# Reshaping a Minibinder Against an HNH Homing Endonuclease

Target, HNH homing endonuclease (possibly one domain of it): MIEIWKDIPNFEGIYQISNTGKVKSIERIVVCSDGQLKPVKERLISFGDNGHGYKFCYLWKNNKSYRHYIHRLVADAFVNNPNPKNYTEINHINSITYDNNYINLEWCNRSLNMKAAYKAGHRDNHKKIKYSNKPIFKYGK

Starting minibinder, 88 residues: SAEERAALRKELLDLIRELLAEQGIEDSSLIEAFLAAVDSGDSSLSPDEKNLAAQYVADILFEIIESGKIPPDFIDDELERYIDFAEQ

Structure prediction before any mutation:
Amino acid sequence: MIEIWKDIPNFEGIYQISNTGKVKSIERIVVCSDGQLKPVKERLISFGDNGHGYKFCYLWKNNKSYRHYIHRLVADAFVNNPNPKNYTEINHINSITYDNNYINLEWCNRSLNMKAAYKAGHRDNHKKIKYSNKPIFKYGK
Amino acid sequence: SAEERAALRKELLDLIRELLAEQGIEDSSLIEAFLAAVDSGDSSLSPDEKNLAAQYVADILFEIIESGKIPPDFIDDELERYIDFAEQ
Repeated sequence: MIEIWKDIPNFEGIYQISNTGKVKSIERIVVCSDGQLKPVKERLISFGDNGHGYKFCYLWKNNKSYRHYIHRLVADAFVNNPNPKNYTEINHINSITYDNNYINLEWCNRSLNMKAAYKAGHRDNHKKIKYSNKPIFKYGK
Repeated sequence: SAEERAALRKELLDLIRELLAEQGIEDSSLIEAFLAAVDSGDSSLSPDEKNLAAQYVADILFEIIESGKIPPDFIDDELERYIDFAEQ
């Protein structure tokens, strides 16, 4: 698989996301407190885990940090959303929440999927559907 | 207790410094200045310097969590403290 990198929206010139679920800080210049210009080398960013396998990182801009979940960064950049109005959640196709390769991600609507499963008489299976991509996981705290 | 948390903080700082030396991170003096500034509350570091240092510290803390040497909840608390300071 060829690894492809894209600028993360609102972080152009600072961070990029790969189709394989990596994030890098790109080479750039910052200003030190003494006015010196400091080159910053390109490097991969390490990820935290919210305790459920969902990988995240902190991205810095304008003296603010923002927690970003890797699966969302990858899906926004590399996964076609066939219904953006209704599909606002992301599913890990193999149910492995730390596998953020774009081929393992799909846009979905878990509420609609759960309603369909309930009507089809799959109530026990409905409770077993994992909410691995639920947006409520803004697990900053 | 406060004494136990102070001991954990010292152990955590020792581990951070060990990893900085081991990895040969070129910005280690900046990161050391950042760590000292968090405790004192005074810093002449620029916003870009604080953000850069905070990013490196977060990376190191995630590695320390994987080592199992420090309780993860304590590391999470310290990371929040570092982030809050960097955003001031």

## The site

HNH endonucleases are enzymes that cut DNA. The surface used here is built from strands and the loops beside them, and it mixes two characters. One is greasy and aromatic: the target's V30, V31, V40, F47, F56, Y58 and W60. The other is basic: its R28, K38, R43, K55, K64 and R67.

The binder meets this surface mainly with helix 3, helped by helix 4 and the loops before helix 3. In the starting design, binder F62 sits among target F47, F56 and Y58, while binder D59 pairs with target R43. Binder S46 and E49 hold the strand around V31 to S33, and binder I83, A86 and E87 gather near W60.

Both the structures and the verdicts below come from computation; nobody has measured this binding. Each variant is compared with the template, the best design so far, which changes only when a variant is predicted to beat it.

## I83V

What if a helix 4 side chain loses one carbon? Binder I83 rests against target Y58 and W60, and the swap to valine keeps it greasy but shorter. This variant is computed to be unfavorable, so the template stays. V83 still meets W60 but no longer reaches Y58, and the lost contact area probably explains the drop.

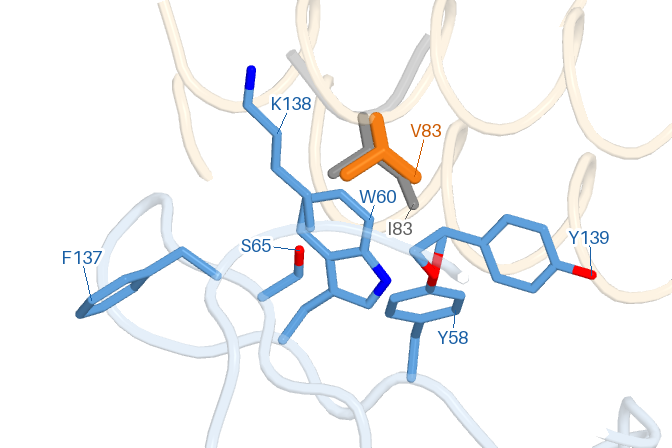
Close-up of I83V, old side chain gray, new one orange, and target residues, including Y58 and W60, blue. The close-ups each come from a single predicted structure, whose polar contacts are dashed; only those that persist from model to model count as bonds in the text.

## E18K, I25E, F62E

Can three swaps, two of them away from the target, be absorbed together? Binder E18 in helix 1 and I25 in a loop have no lasting contact with the target. F62 in helix 3 touches S46, F47, G48, F56 and Y58. The trio is predicted to be strongly deleterious and is dropped. The modelled complex has no dependable arrangement, so new contacts can't be read. A charge placed among aromatic rings at 62 is a likely problem, though this trial can't separate the three swaps.

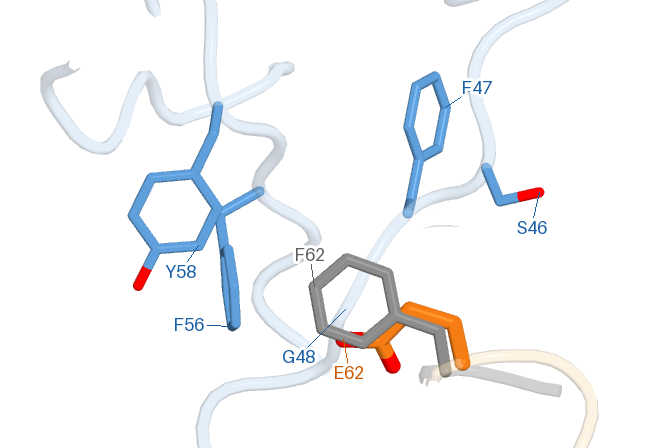
Close-up of F62E beside target residues S46, F47, G48, F56 and Y58.

## D48N, E87D

How much do two small changes to acidic residues matter? Binder D48, at helix 3, lies against target V30. Binder E87, in helix 4, touches W60 and K64, its side chain hydrogen-bonds to the backbone of S65, and its own backbone bonds to N63. D48N removes a charge; E87D keeps the charge on a shorter side chain. Together they are computed to be highly unfavorable, and the template is kept. No trustworthy pose emerges. Either the lost charge or the shorter reach could be to blame.

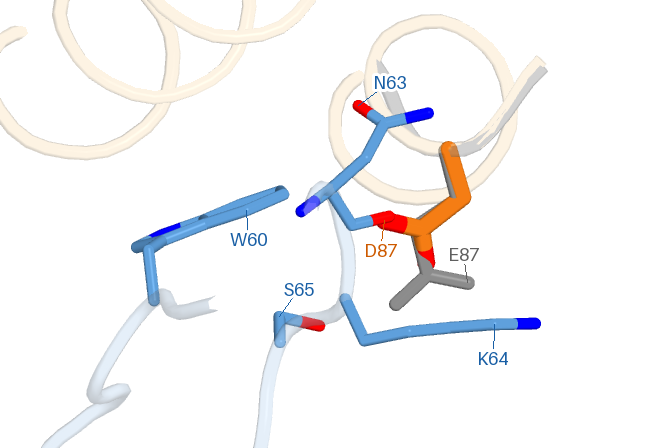
Close-up of E87D, laid onto the earlier design's pose, with target residues W60, N63, K64 and S65.

## F62D

What does an acid do at position 62 when nothing else changes? Binder F62 is surrounded by target S46, F47, G48, F56 and Y58, and here it becomes aspartate. The swap is predicted to be severely deleterious, and the template stands. The binder's placement becomes uncertain, leaving no contacts to compare. The likely reason is that a small charged group can't replace a large aromatic one in greasy surroundings.

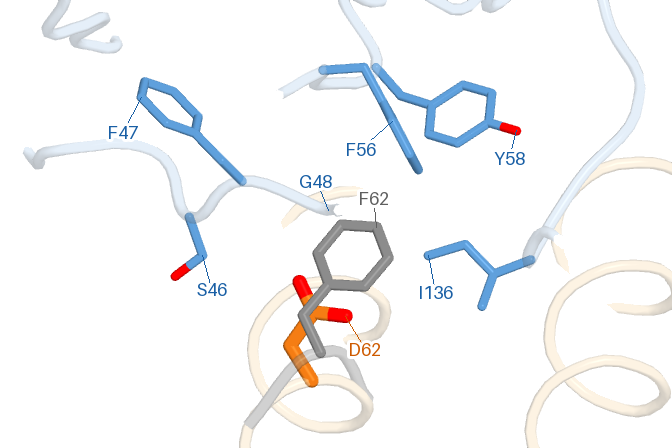
Close-up of F62D with target residues including F47, F56 and Y58.

## K10Q, L79F

Would a larger ring at position 79 make more of Y58? Binder L79 in helix 4 only grazes target Y58, while K10 in helix 1 has no lasting contact. K10Q removes a charge and L79F adds an aromatic ring. The pair is computed to be very unfavorable, so neither swap is carried forward. The model gives no reliable pose, and the earlier contacts don't explain so large a loss. The two swaps can't be told apart.

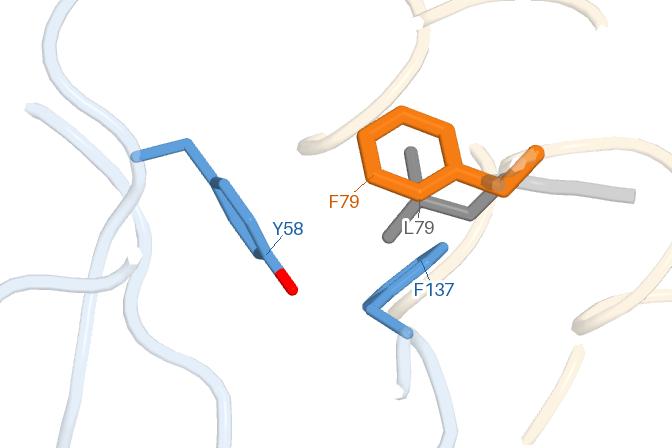
Close-up of L79F with target residues Y58 and F137.

## S44D

What does an acid bring to the loop before helix 3? Binder S44 makes only slight contact with target S33, and the swap gives it a negative charge. The variant is predicted to be beneficial and becomes the new template. D44 now hydrogen-bonds to S33, but through its backbone, not its new side chain. The added charge may still suit a site rich in basic residues.

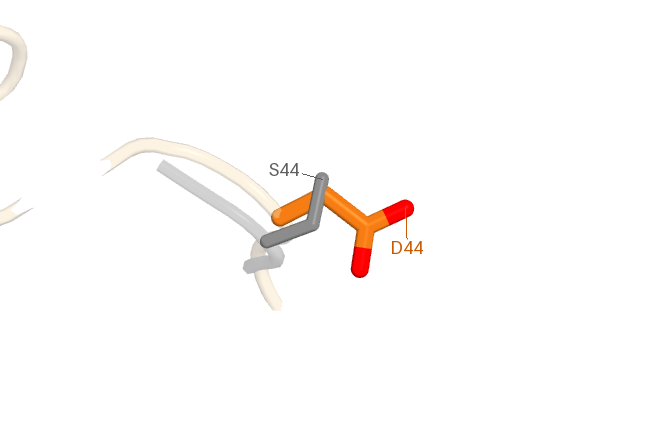
Close-up of S44D, where no target residue is close enough to be drawn.

## D48N

Does D48 need its charge, or only its shape? In the current template, binder D48 touches target V30 and its side chain hydrogen-bonds to the backbone of V31. Asparagine is almost the same size but neutral. On its own, this swap is computed to be extremely unfavorable, and the template remains. The variant's position can't be modelled with confidence. Since size hardly changes, the missing negative charge is the likeliest cause.

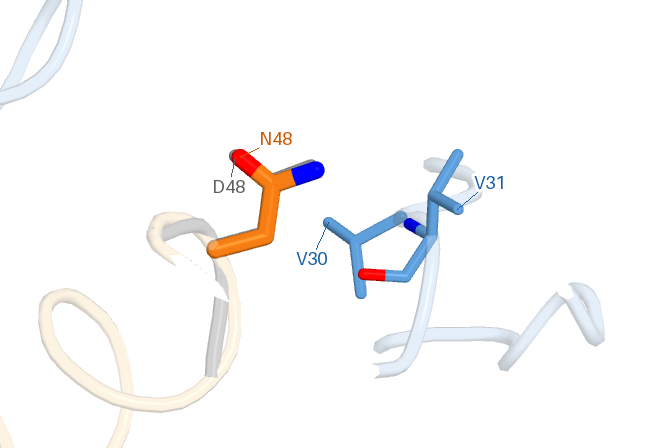
Close-up of D48N, laid onto the earlier design's pose, with target residues V30 and V31.

## D27W

Can a large aromatic residue stand in for a salt bridge? Binder D27, in a loop, pairs its negative charge with target K38. Tryptophan gives up that pairing for a broad, mostly greasy surface. The swap is predicted to be beneficial, and W27 joins the template. It now rests against K38, whose side chain has a long greasy stretch. The larger contact surface probably repays the lost charge pair.

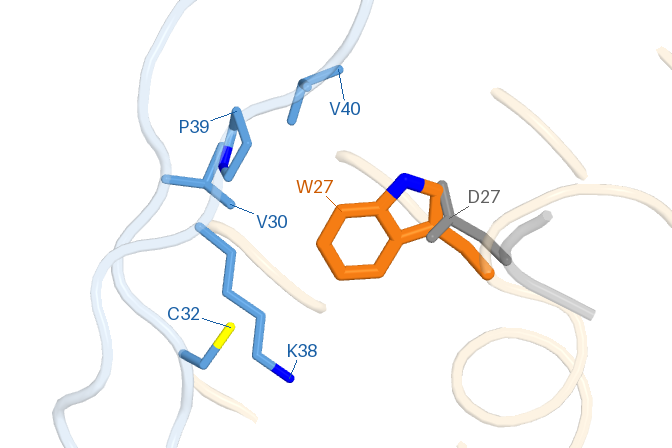
Close-up of D27W with target residues V30, C32, K38, P39 and V40.

## L45F

Is there room for a ring in the loop next to D44? Binder L45 has only a light contact with target S33, and phenylalanine is bulkier and aromatic. This variant is computed to be deeply unfavorable, so L45 returns. No firm pose is available. The slight original contact doesn't account for the size of the loss; the extra bulk may simply not fit.

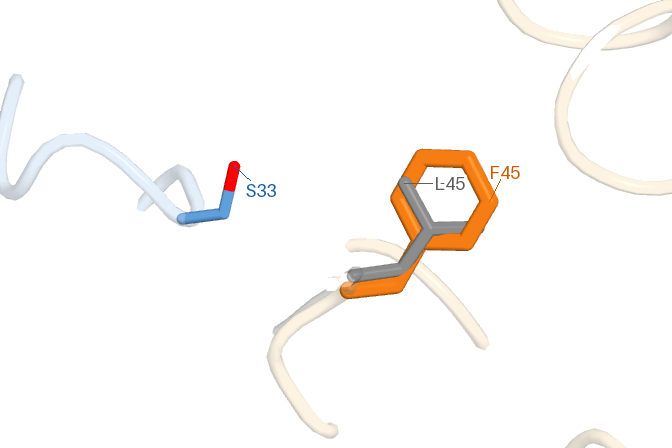
Close-up of L45F, laid onto the earlier design's pose, with target residue S33.

## D76N, L79Y

What if position 79 gets a ring with a hydroxyl, while a nearby acid is neutralized? In the template, binder L79 sits against target Y58, and D76, also in helix 4, has no lasting contact. The pair is predicted to be profoundly deleterious, and the template is unchanged. Again the modelled pose is unreliable. The ring's bulk or D76's lost charge could matter, and nothing here separates them.

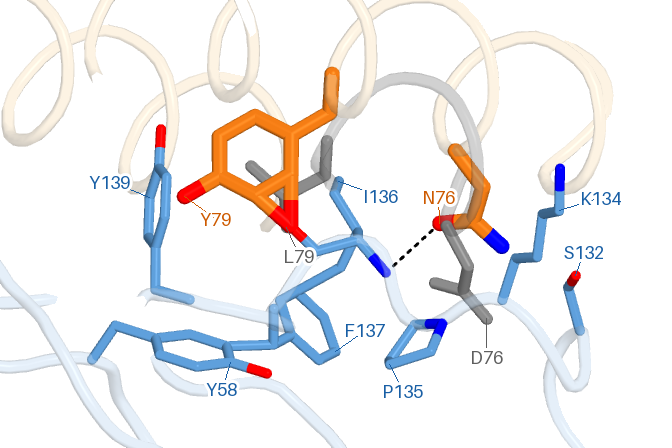
Close-up of D76N and L79Y with target residues including Y58, I136 and F137.

## D59L

Could a greasy side chain replace D59? This binder residue in helix 3 forms a salt bridge with target R43, and its side chain also hydrogen-bonds to the backbone of S46. Leucine is of similar size but uncharged. The swap is computed to be drastically unfavorable, and the template keeps D59. The complex no longer models dependably. Leucine can make neither the salt bridge nor the hydrogen bond, which probably explains the loss.

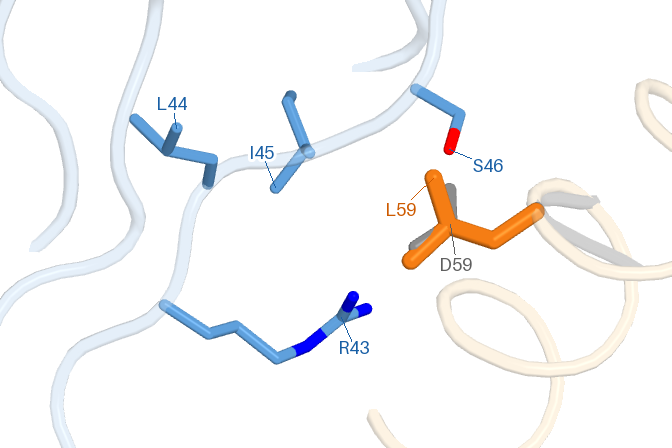
Close-up of D59L, laid onto the earlier design's pose, with target residues R43, L44, I45 and S46.

## N51Q, I75V

Does a longer amide help beside W60? Binder N51 in helix 3 touches target W60, and Q51 extends it by one carbon. I75 in helix 4, which doesn't contact the target, becomes the smaller valine. The pair is predicted to be beneficial, and both swaps enter the template. Q51 keeps W60 and gains a hydrogen bond to N63, which its extra length may allow. Elsewhere, Q55 loses its contact with W60 and E87 its backbone bond to N63. The credit can't be divided between the swaps.

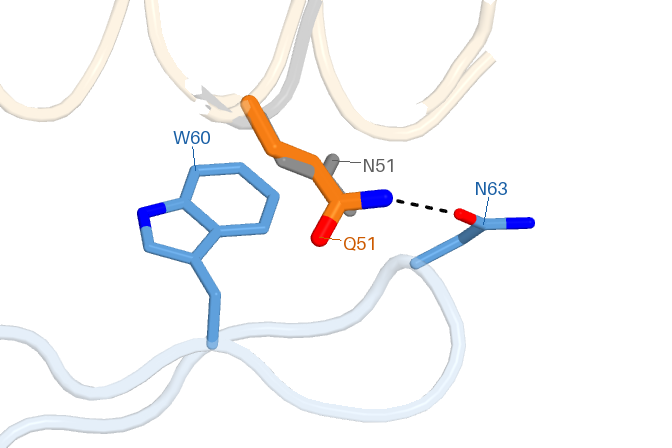
Close-up of N51Q with target residues W60 and N63.

## D44I

Does the loop at position 44 accept a greasy residue? In the template, binder D44 now makes only slight contact with target S33, and isoleucine removes its charge. The variant is computed to be unfavorable, so D44 stays. I44 grazes S33 much as before, so the contacts don't explain the drop. Losing a negative charge near a basic surface is one possible reason.

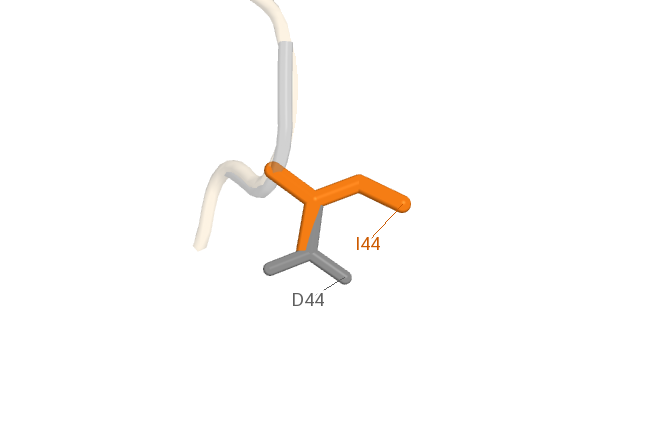
Close-up of D44I, where no target residue is close enough to be drawn.

## A54V, D77E, I83W

Can the area around W60 take more bulk? Binder A54 in helix 3 touches target W60, I83 in helix 4 touches Y58 and W60, and D77 has no lasting contact. The three swaps together are predicted to be gravely deleterious, and all are dropped. W83 meets Y58, L59 and W60, and D76 gains a salt bridge with R67. Yet V54 loses W60, and Q51 loses its bond to N63. Added bulk may disturb this region, but the trio doesn't show which swap is responsible.

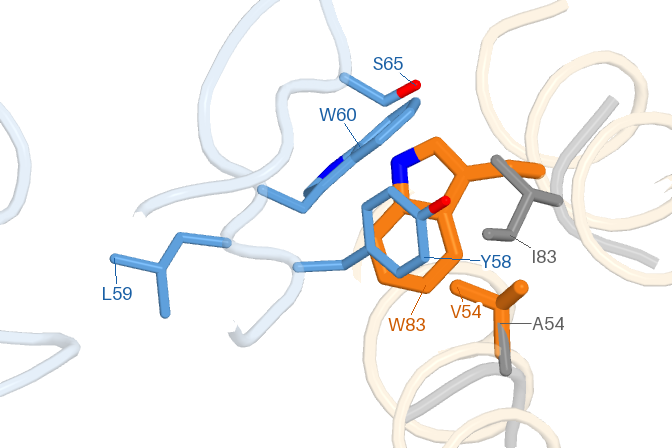
Close-up of I83W and A54V with target residues Y58, L59, W60 and S65.

## L19I

Does the shape of a residue far from the target matter? Binder L19 in helix 1 has no lasting contact, and isoleucine has the same number of carbons, branched differently. The swap is predicted to be neutral, and the template stays as it is. I19 doesn't contact the target either, which fits a change that leaves greasiness and size nearly untouched.

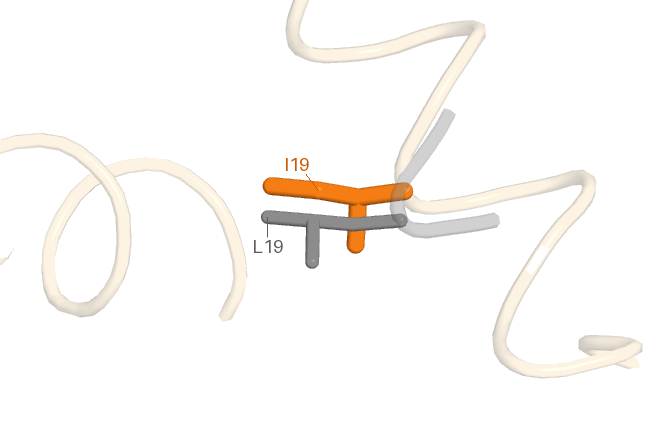
Close-up of L19I, where no target residue is close enough to be drawn.

## A54L

What does a larger side chain do at position 54 alone? Binder A54 lies against target W60, and leucine offers it more greasy surface. The variant is computed to be unfavorable, and alanine is kept. L54 does meet W60, but binder A86 and E87 both lose their contact with it. The larger side chain probably crowds out its neighbors.

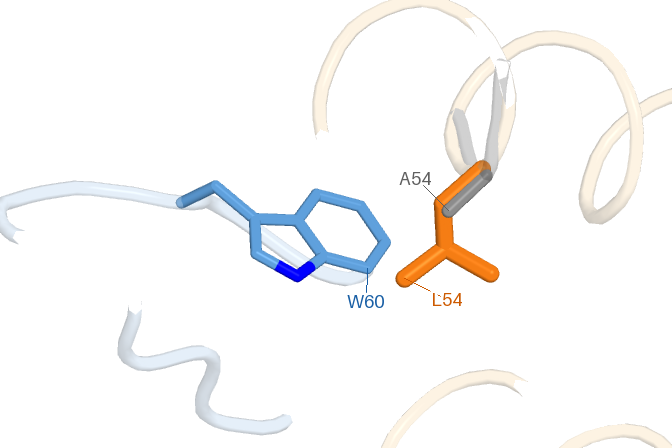
Close-up of A54L with target residue W60.

## L52I

Is leucine special at position 52? This helix 3 residue of the binder rests against target V40, and isoleucine is equally greasy. The swap is predicted to be neutral and isn't carried forward. I52 touches both V30 and V40, while binder P47 reaches N63 and E80 forms a salt bridge with R67. These extra contacts bring no predicted gain, a reminder that counting contacts isn't enough.

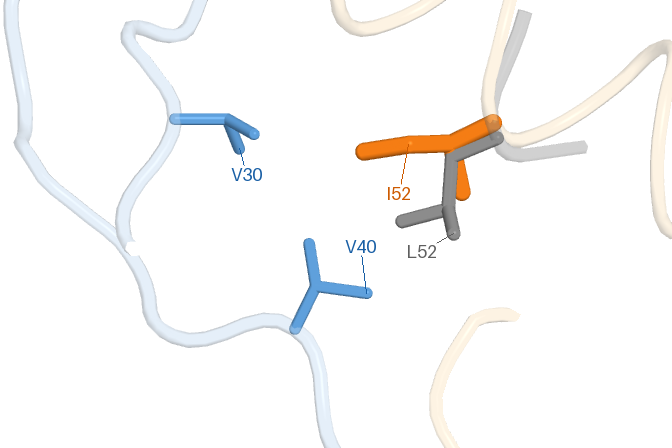
Close-up of L52I with target residues V30 and V40.

## L19I, I65E, L79V

What if the helix 1 swap returns with two others? Binder L19 and I65, in helices 1 and 3, lack lasting target contacts, and L79 only skims Y58. The trio is predicted to be beneficial, and all three swaps enter the template. V79 now rests against Y58, E65 lightly touches target D49, and E80 gains a salt bridge with R67. L19I was neutral alone, so the gain more likely involves the other two swaps, but their shares remain unknown.

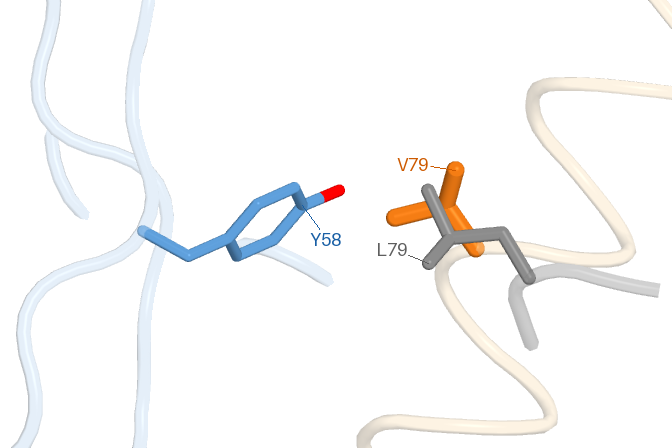
Close-up of L79V with target residue Y58.

## D48E, L52K, E80I

Can three contact positions change character at once? Binder D48 touches target V30 and bonds to the backbone of V31; L52 rests against V40; E80 hydrogen-bonds to Y58 and pairs with R67. The swaps lengthen an acid, add a positive charge and remove a negative one. Together they are computed to be overwhelmingly unfavorable, and the template holds. No reliable pose remains. Losing the E80 pairing and placing a lysine near a basic, greasy surface are plausible causes, but they aren't isolated.

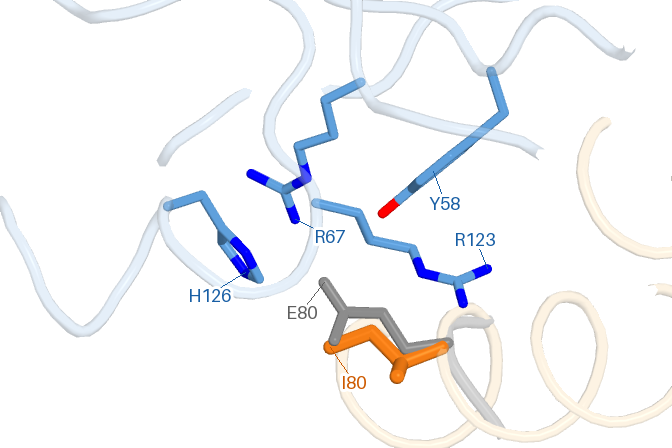
Close-up of E80I, laid onto the earlier design's pose, with target residues including Y58 and R67.

## The best design

The overall best is the template reached with L19I, I65E and L79V. It also carries S44D, D27W, N51Q and I75V, and it is predicted to be far better than the starting design.

Best design: SAEERAALRKELLDLIREILAEQGIEWSSLIEAFLAAVDSGDSDLSPDEKQLAAQYVADILFEIEESGKIPPDFVDDEVERYIDFAEQ

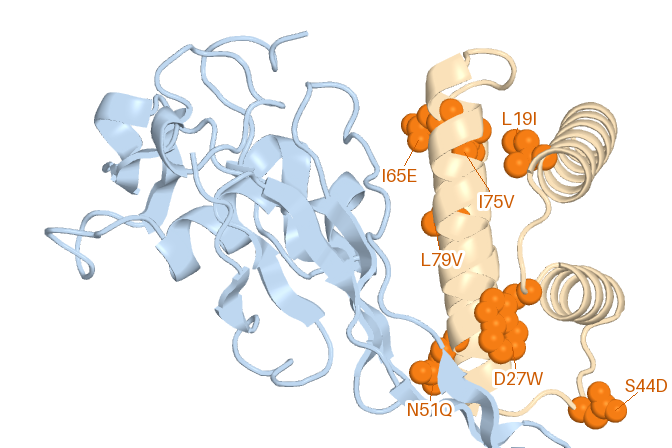
The whole complex, target pale blue and binder pale orange, with side chains that differ from the start as orange spheres.

## What this target wants from a binder

The predictions favor a greasy core framed by acids. At its center, position 62 calls for a large aromatic side chain against target F47, F56 and Y58; aspartate alone is heavily penalized there. Position 52 accepts leucine or isoleucine equally well near V40. Position 83 favors isoleucine over valine, while tryptophan was seen only in a failing trio. Position 54, against W60, should stay small.

Around that core, the predictions favor negative charge where the target is basic or offers its backbone. D59 answers R43 and the backbone of S46, and D48 answers the backbone of V31. Replacing D59 with leucine or D48 with asparagine is computed to be very costly. Aspartate also does better at 44 than serine or isoleucine. E80, facing Y58 and R67, looks worth keeping, though its loss was tested only alongside other swaps.

At the edges, tryptophan at 27 is favored against K38, and leucine at 45 over phenylalanine. Glutamine at 51 and valine at 79 arrived in favorable combinations, so their own shares are uncertain. The same doubt covers the aromatic swaps at 79, which appeared only in failing pairs. S46 and E49 hold the target's V31 to S33 stretch and were never varied, so their importance is inferred from contacts alone.

What to avoid, on these predictions, is charge in the aromatic pocket, neutral stand-ins for D48 and D59, and extra bulk at 54 or 45.